# Nanobody mutations at an acidic site on a colicin D immunity domain

An exposed phenylalanine, set in a helix rich in aspartate, marked the site studied on the colicin D immunity protein domain-containing protein from Rhodococcus.

Target sequence: MSAIGRAAEQALIFIPTIEAFVDGRNNADVFEKAYLRLVKRTPGILEREVSEIVNGLFGDVDAYVAEDRLRGDDDLDAGQLLTCATAALVKLRQLSRDG

Starting nanobody: AVQLQASGGGFVQPGGSLRLSCAASGFTFSNYAMGWFRQAPGKEREFVSAIMKKDGFTYYADSVKGRFTISRDNSKNTVYLQMNSLRAEDTATYYCARLRLGFGGNPADLSTASVWGQGTQVTVSS

Folding the sequences together gives this model.
């Protein structure tokens, strides 16, 4: 299987979890738990194009702090996390179609 | 003042082990992802490893996977790098860093390092 085909298959692993948040089916706290779990259980080495998107969104999730009084200047709120997740979803959908 | 103090470097033979420590002060350590980077003479500083603040998730450069282990102890405000099976090409000054993530910031990217420690020298030679 080509690197492009592997990237497309790998992108499909992450799309459902991100879609659920972007579509409003899961809130940010549910998404946080689901995404961290998904990344932990996904075996193998991701193709670079997928890895860059997945690791970037992982960093966004790590920066997300639900409670306003605990959130520092560099932390994300739920709306900012949604913006990040939406951008990641667009990129992953493109990769899944290019395969 | 925000400070990162790296220590534990030294001279070691190939195949040997060292454990680096990085003591943090001046900020809430548990609120930040932390990383290790290294710079050999004449080369660009490069990513070695990172540890997230949530779940203690870890990342490694391909060149160190299986040999190095990053860990943290929030009660001691300290991040560690256990280095096993050391090779001559691991010779470098090792720097710890506080990472600033969000808006697509990648833990492996130098640009996410917001505060640097002064570094500790690791020399691997026969």
């Amino acid at each position: 299987m080509s690197a492009i085909g592997r990237a497309a298959e790998q992108a499909l692993i992450f799309i459902p979890t991100i879609e659920a948040f972007v579509d409003g089916r899961n809130n940010a706290d549910v998404f946080e738990k689901a995404y961290l779990r998904l990344v932990k259980r996904t075996p193998g080495i991701l193709e670079r194009e997928v890895s860059e998107i997945v690791n970037g969104l992982f960093g966004d999730v790590d920066a997300y702090v639900a409670e306003d009084r605990l959130r520092g200047d560099d932390d994300l709120d739920a709306g900012q996390l949604l913006t990040c997740a939406t951008a990641a979803l667009v990129k992953l959908r493109q990769l899944s179609r290019d395969g | 003042a925000v400070q990162l103090q790296a220590s534990g470097g030294g001279f070691v033979q190939p195949g040997g082990s060292l454990r680096l420590s990085c003591a943090a002060s001046g900020f809430t350590f548990s609120n930040y992802a932390m990383g290790w980077f290294r710079q050999a003479p004449g080369k660009e500083r490069e990513f070695v490893s990172a540890i997230m603040k949530k779940d203690g998730f870890t990342y490694y450069a391909d060149s160190v996977k299986g040999r190095f282990t990053i860990s943290r102890d929030n009660s001691k405000n300290t991040v560690y790098l256990q280095m096993n099976s050391l090779r001559a090409e691991d010779t470098a000054t090792y720097y710890c860093a506080r990472l600033r993530l969000g808006f697509g910031g990648n833990p492996a990217d130098l640009s996410t390092a917001s505060v640097w420690g002064q570094g500790t020298q690791v020399t691997v030679s026969s």

All structures and outcomes were computed, with a predicted interface score standing in for an assay. Numbering is sequential along each chain and follows no antibody scheme.

Initially, the nanobody's CDR2 loop covered target Phe58 and Asp62, while CDR3 lay over target Asp60. Each variant carried mutations in the nanobody and was compared with the parent, the best design up to that point.

## 1. p.Gly104Ser

Gly104 in CDR3 made a backbone hydrogen bond to target Asp60. The serine variant scored far above the starting design and became the parent. Ser104 kept that bond, added a side-chain hydrogen bond to Asp60 and rested against target Gly56, which probably accounted for the gain in this loop.

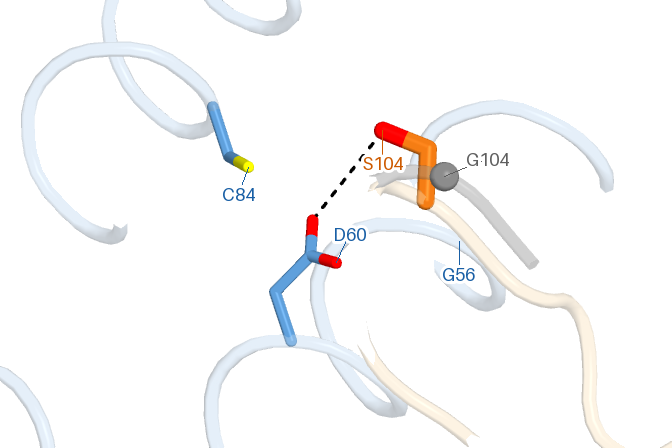
Position 104 before (gray) and after (orange) p.Gly104Ser, with target Gly56, Asp60 and Cys84 in blue. Dashes in these pictures mark polar contacts in a single prediction; the discussion ignores those that don't recur across predictions.

## 2. p.Arg100Tyr, p.Ser104Gly and p.Gly105Arg

In CDR3, Arg100 formed a salt bridge with target Asp74, Ser104 bonded to target Asp60, and Gly105 grazed the target helix. The variant was inferior by the score. The salt bridge and the serine's side-chain bond disappeared, as did a bridge from nanobody Asp55 to target Lys40. Any of these losses could have contributed.

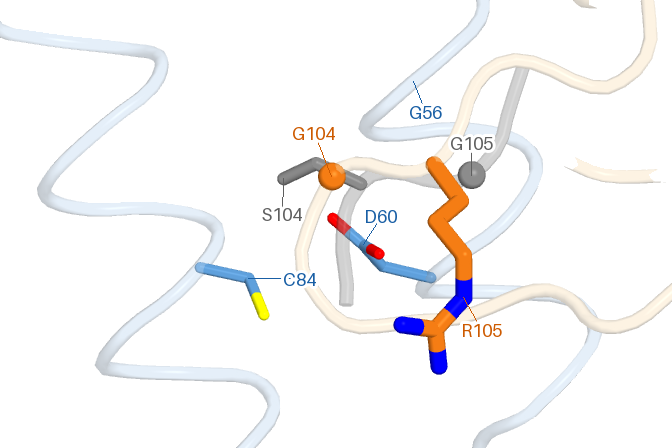
Mutations p.Ser104Gly and p.Gly105Arg with target Gly56, Asp60 and Cys84.

## 3. p.Tyr59Glu, p.Phe103His and p.Asn106Asp

Tyr59 in CDR2 hydrogen-bonded to target Asn55. In CDR3, Phe103 lay against target Leu76 and Gln80, and Asn106 brushed target Glu52, Asn55 and Gly56. The variant scored far below the parent and could not be placed reliably on the target. Adding carboxylates near an acidic surface may have caused repulsion.

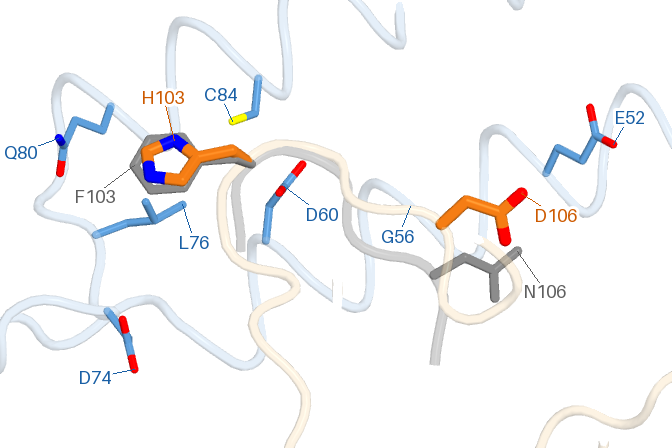
Mutations p.Phe103His and p.Asn106Asp with target Glu52, Asp60, Leu76 and Gln80.

## 4. p.Tyr59Pro

Proline replaced Tyr59, which leaned on and bonded to target Asn55. Binding was predicted to be much weaker, and no dependable complex emerged. Proline lacks both the phenol group and a backbone NH, so it may have removed the contact and distorted the strand.

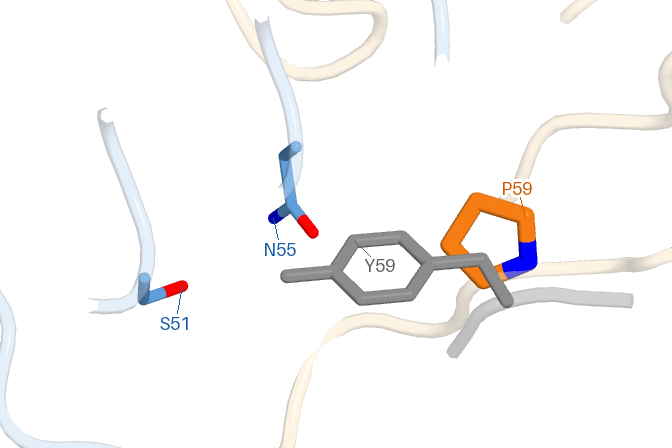
Mutation p.Tyr59Pro beside target Ser51 and Asn55.

## 5. p.Gly56Asp, p.Arg100Ser and p.Phe103Gly

Nanobody Gly56 in CDR2 had no stable partner, Arg100 paired with target Asp74, and Phe103 covered target Leu76 and Gln80. This combination was far inferior by the score. Asp56 found no partner, Ser100 scarcely reached Asp74, and Gly103 kept only the backbone bond to target Asp60. Lost packing and a more negative charge were both plausible causes.

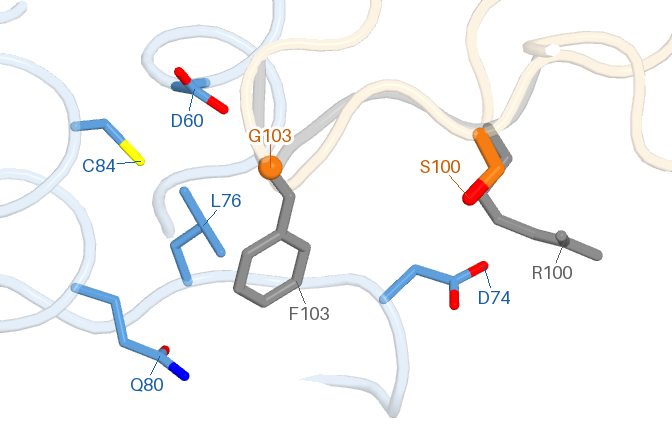
Mutations p.Phe103Gly and p.Arg100Ser with target Asp60, Asp74, Leu76 and Gln80.

## 6. p.Arg100Tyr

Arg100, the partner of target Asp74, was changed alone. The variant scored far below the parent. Tyr100 still touched Asp74 but formed no salt bridge. Either the missing charge or a poor fit of the rigid ring could have been responsible.

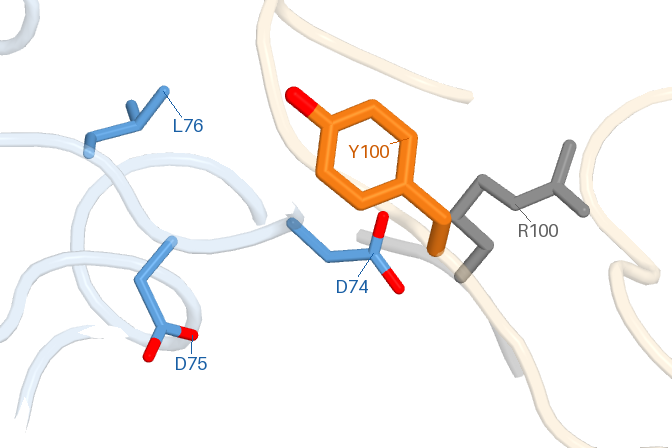
Mutation p.Arg100Tyr beside target Asp74, Asp75 and Leu76.

## 7. p.Gly105Arg

Gly105 lightly touched target Asn55, Gly56, Gly59 and Asp60. With arginine there, the nanobody was predicted to bind more weakly. Arg105 only skimmed target Gly56 and Asp60, gaining no salt bridge despite its complementary charge. The contacts did not clearly explain the decline.

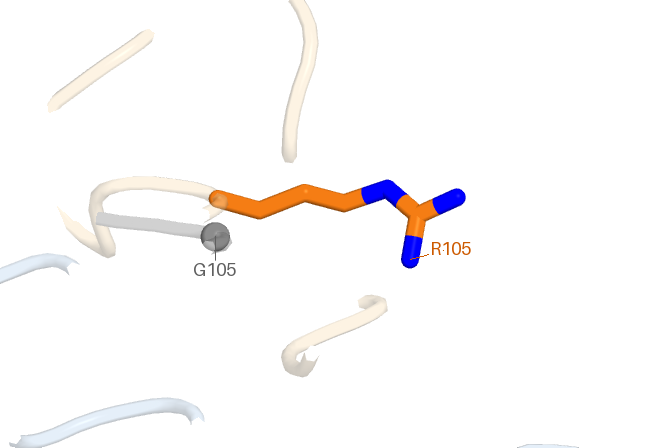
Mutation p.Gly105Arg, with no target residue near enough to be drawn.

## 8. p.Phe103Gly, p.Gly105Arg and p.Pro107Asn

Within CDR3, Phe103 contacted target Asp60, Leu76 and Gln80, Gly105 grazed the helix, and Pro107 sat against target Asn55. The variant was far inferior by the score, and its binding geometry was uncertain. Losing a rigid proline while gaining a glycine may have loosened the loop.

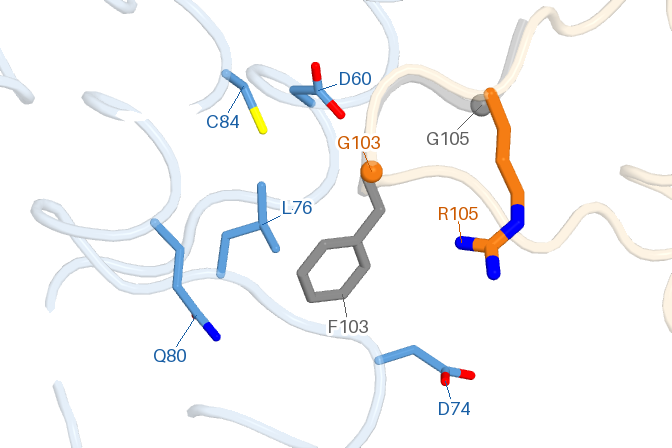
Mutations p.Phe103Gly and p.Gly105Arg with target Asp60, Leu76 and Gln80.

## 9. p.Phe57Asp, p.Leu101Ser and p.Ser104Leu

Phe57 in CDR2 nestled against target Val39, Lys40 and Phe58. In CDR3, Leu101 touched target Gly59 and Asp62, and Ser104 bonded to target Asp60. Predicted binding was much weaker, with no trustworthy placement. A carboxylate on a largely nonpolar patch was one likely liability, although no mutation was isolated.

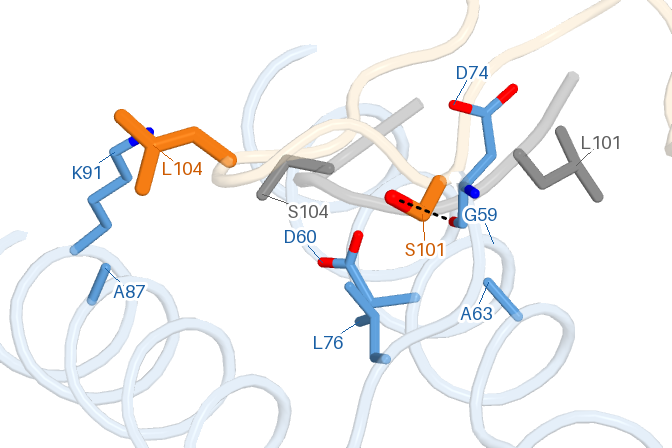
Mutations p.Ser104Leu and p.Leu101Ser with target Gly59, Asp60, Ala63 and Leu76.

## 10. p.Ala108Leu

Ala108 in CDR3 made no lasting contact with the target. The leucine variant scored below the parent. Leu108 just reached target Asn55, while nanobody Arg100 lost its salt bridge to target Asp74, suggesting that the larger side chain shifted the loop.

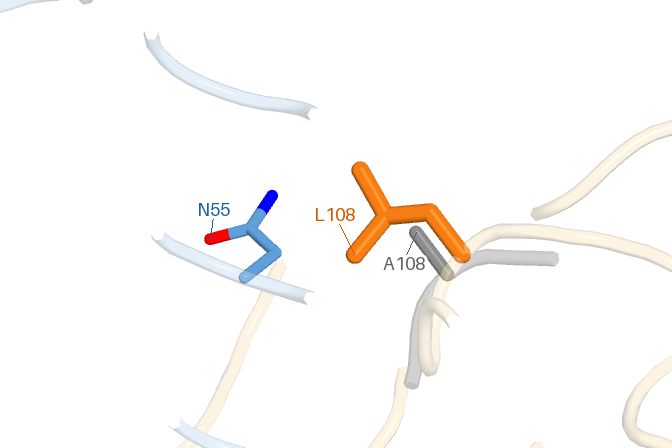
Mutation p.Ala108Leu beside target Asn55.

## 11. p.Lys54Ser

Lys54 in CDR2 formed a salt bridge with target Glu32 and hydrogen-bonded to the backbone of target Val61 and Tyr64, while its own backbone bonded to target Asp62. The variant scored far below the parent and yielded no reliable complex. Serine, short and uncharged, probably could not sustain this network.

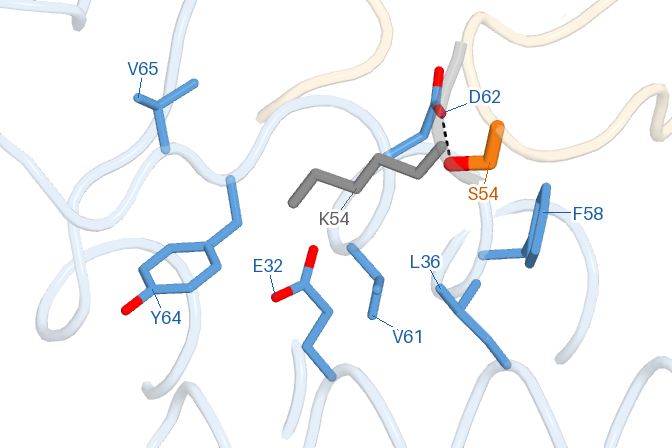
Mutation p.Lys54Ser with target Glu32, Val61, Asp62 and Tyr64.

## 12. p.Lys53Asn, p.Phe57Val and p.Gly105Ile

Lys53 in CDR2 bridged to target Asp75 and contacted target Asp62, Phe57 covered the patch around target Phe58, and Gly105 skimmed the helix. The variant was predicted to bind much more weakly. Its contacts could not be assigned, but the lost charge and aromatic surface may both have mattered.

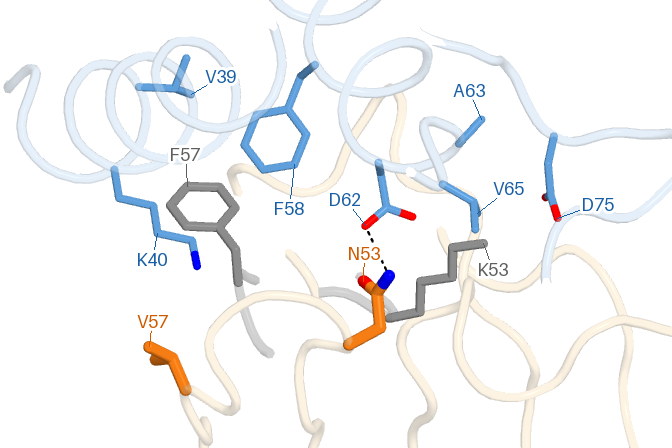
Mutations p.Lys53Asn and p.Phe57Val with target Val39, Phe58, Asp62 and Asp75.

## 13. p.Phe103Gly, p.Gly105Arg and p.Ala108Leu

Phe103 rested on target Leu76 and Gln80, whereas Gly105 and Ala108 had little or no target contact. The variant was superior by the score and became the parent, still carrying Ser104.

Gly103 retained the backbone bond to target Asp60, and Arg105 and Leu108 made only glancing contacts around target Asn55, which did not explain the gain. Because p.Gly105Arg and p.Ala108Leu had each scored below the parent alone, the mutations probably acted jointly, perhaps through loop shape.

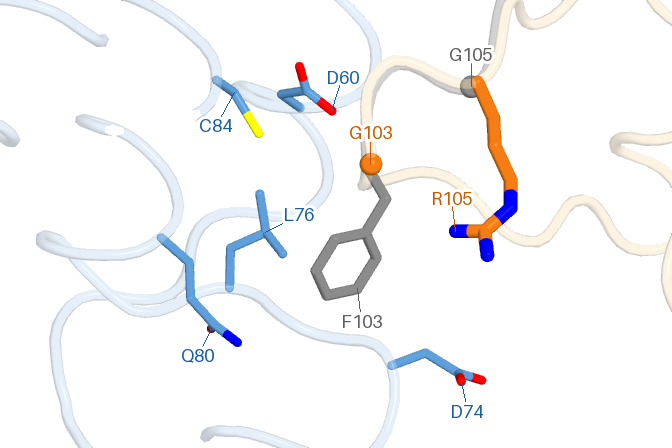
Mutations p.Phe103Gly and p.Gly105Arg with target Asp60, Leu76 and Gln80.

## 14. p.Ser104Gly

In the new parent, Ser104 bonded to target Asp60 through both backbone and side chain but no longer rested on target Gly56. The reversion scored above the parent and was carried forward. Gly104 kept only the backbone bond. In the altered loop, glycine's conformational freedom may have outweighed the hydroxyl that had been favored earlier.

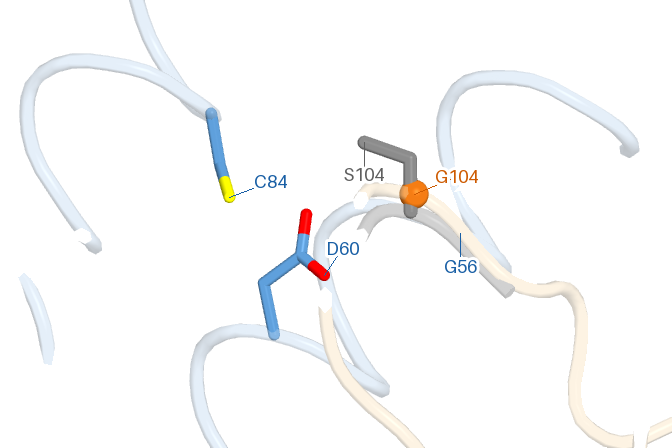
Mutation p.Ser104Gly with target Gly56, Asp60 and Cys84.

## 15. p.Met52Arg

Met52 in CDR2 lay against target Phe58 and Asp62. The arginine variant was far inferior by the score and had no well-defined position on the target. Despite the nearby acids, this spot probably suited a nonpolar chain better than a bulky charged group that is costly to bury.

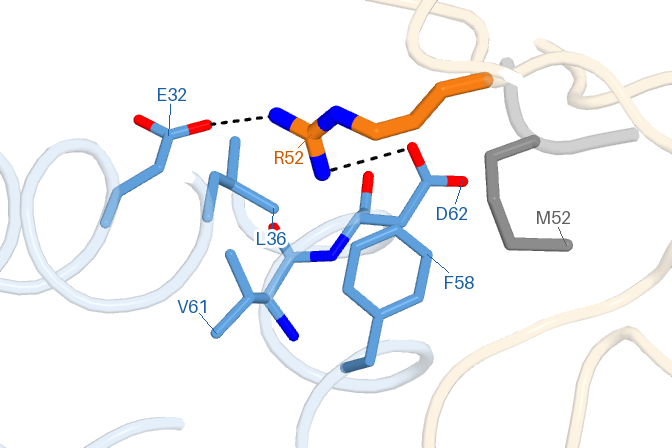
Mutation p.Met52Arg with target Glu32, Leu36, Phe58 and Asp62.

## 16. p.Arg100Gln

Arg100 still formed its salt bridge with target Asp74. The glutamine variant scored about level with the parent, which was retained. Gln100 stayed against Asp74 without the bridge. In this background, a long, flexible polar chain apparently sufficed, suggesting that tyrosine's earlier penalty involved more than charge.

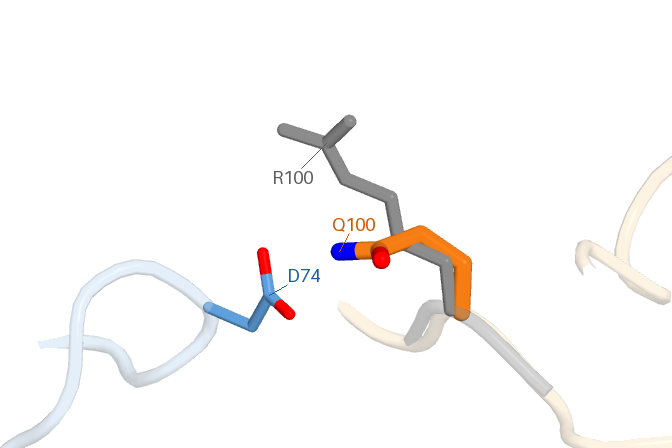
Mutation p.Arg100Gln beside target Asp74.

## 17. p.Tyr59Arg

In this parent, Tyr59 lay against target Asn55 and Phe58. The variant was predicted to bind more weakly. Arg59 hydrogen-bonded to Asn55 and still touched Phe58, and new contacts appeared elsewhere with target Leu36 and Ile45. However, nanobody Tyr32 lost its hydrogen bond to target Asp74, and nanobody Asp55 lost its bridge to target Lys40. The aromatic ring may have helped set the nanobody's orientation.

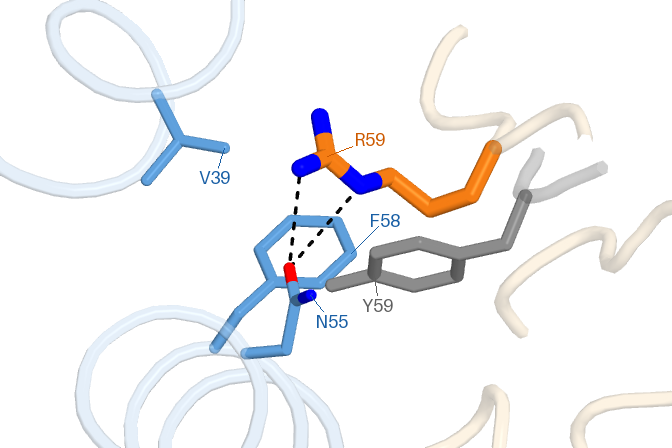
Mutation p.Tyr59Arg with target Val39, Asn55 and Phe58.

## Final design and preferences of the site

Variant 14 was the best overall, scoring far above the start with a confidently predicted interface. It carried p.Phe103Gly, p.Gly105Arg and p.Ala108Leu, position 104 having returned to glycine.

Final nanobody: AVQLQASGGGFVQPGGSLRLSCAASGFTFSNYAMGWFRQAPGKEREFVSAIMKKDGFTYYADSVKGRFTISRDNSKNTVYLQMNSLRAEDTATYYCARLRLGGGRNPLDLSTASVWGQGTQVTVSS

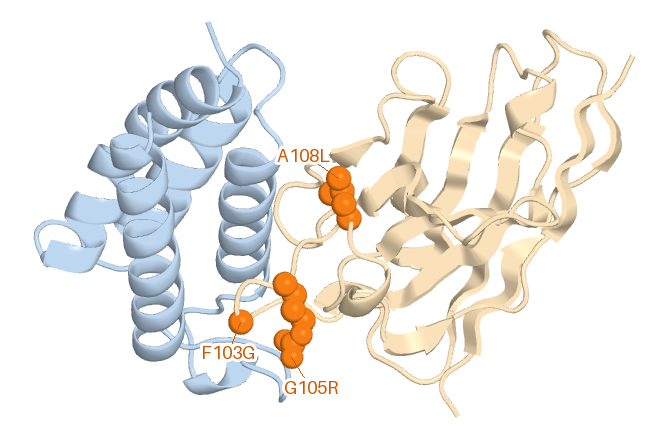
The final complex, with the target pale blue, the nanobody pale orange and side chains that differ from the start as orange spheres.

The predictions favored keeping the nanobody's CDR2 intact. Single mutations supported a long, positive Lys54 reaching target Glu32 and the nearby backbone, a nonpolar Met52 against target Phe58, and an aromatic Tyr59 beside target Asn55. Support for positive Lys53, acidic Asp55 and hydrophobic Phe57, and for Leu101 and Pro107 in CDR3, came only from contacts or combined mutations.

In CDR3, the predictions favored arginine or glutamine at position 100, and backbone bonds from positions 103 and 104 to target Asp60. Position 104 suited a small residue, serine or glycine depending on its neighbors, and Gly103, Arg105 and Leu108 were favored as a set. The predictions argued against serine at 54, arginine at 52, proline or arginine at 59, and tyrosine at 100. Every variant that added an acid also scored far below its parent, though always alongside other mutations, and adding positive charge alone brought no predicted gain.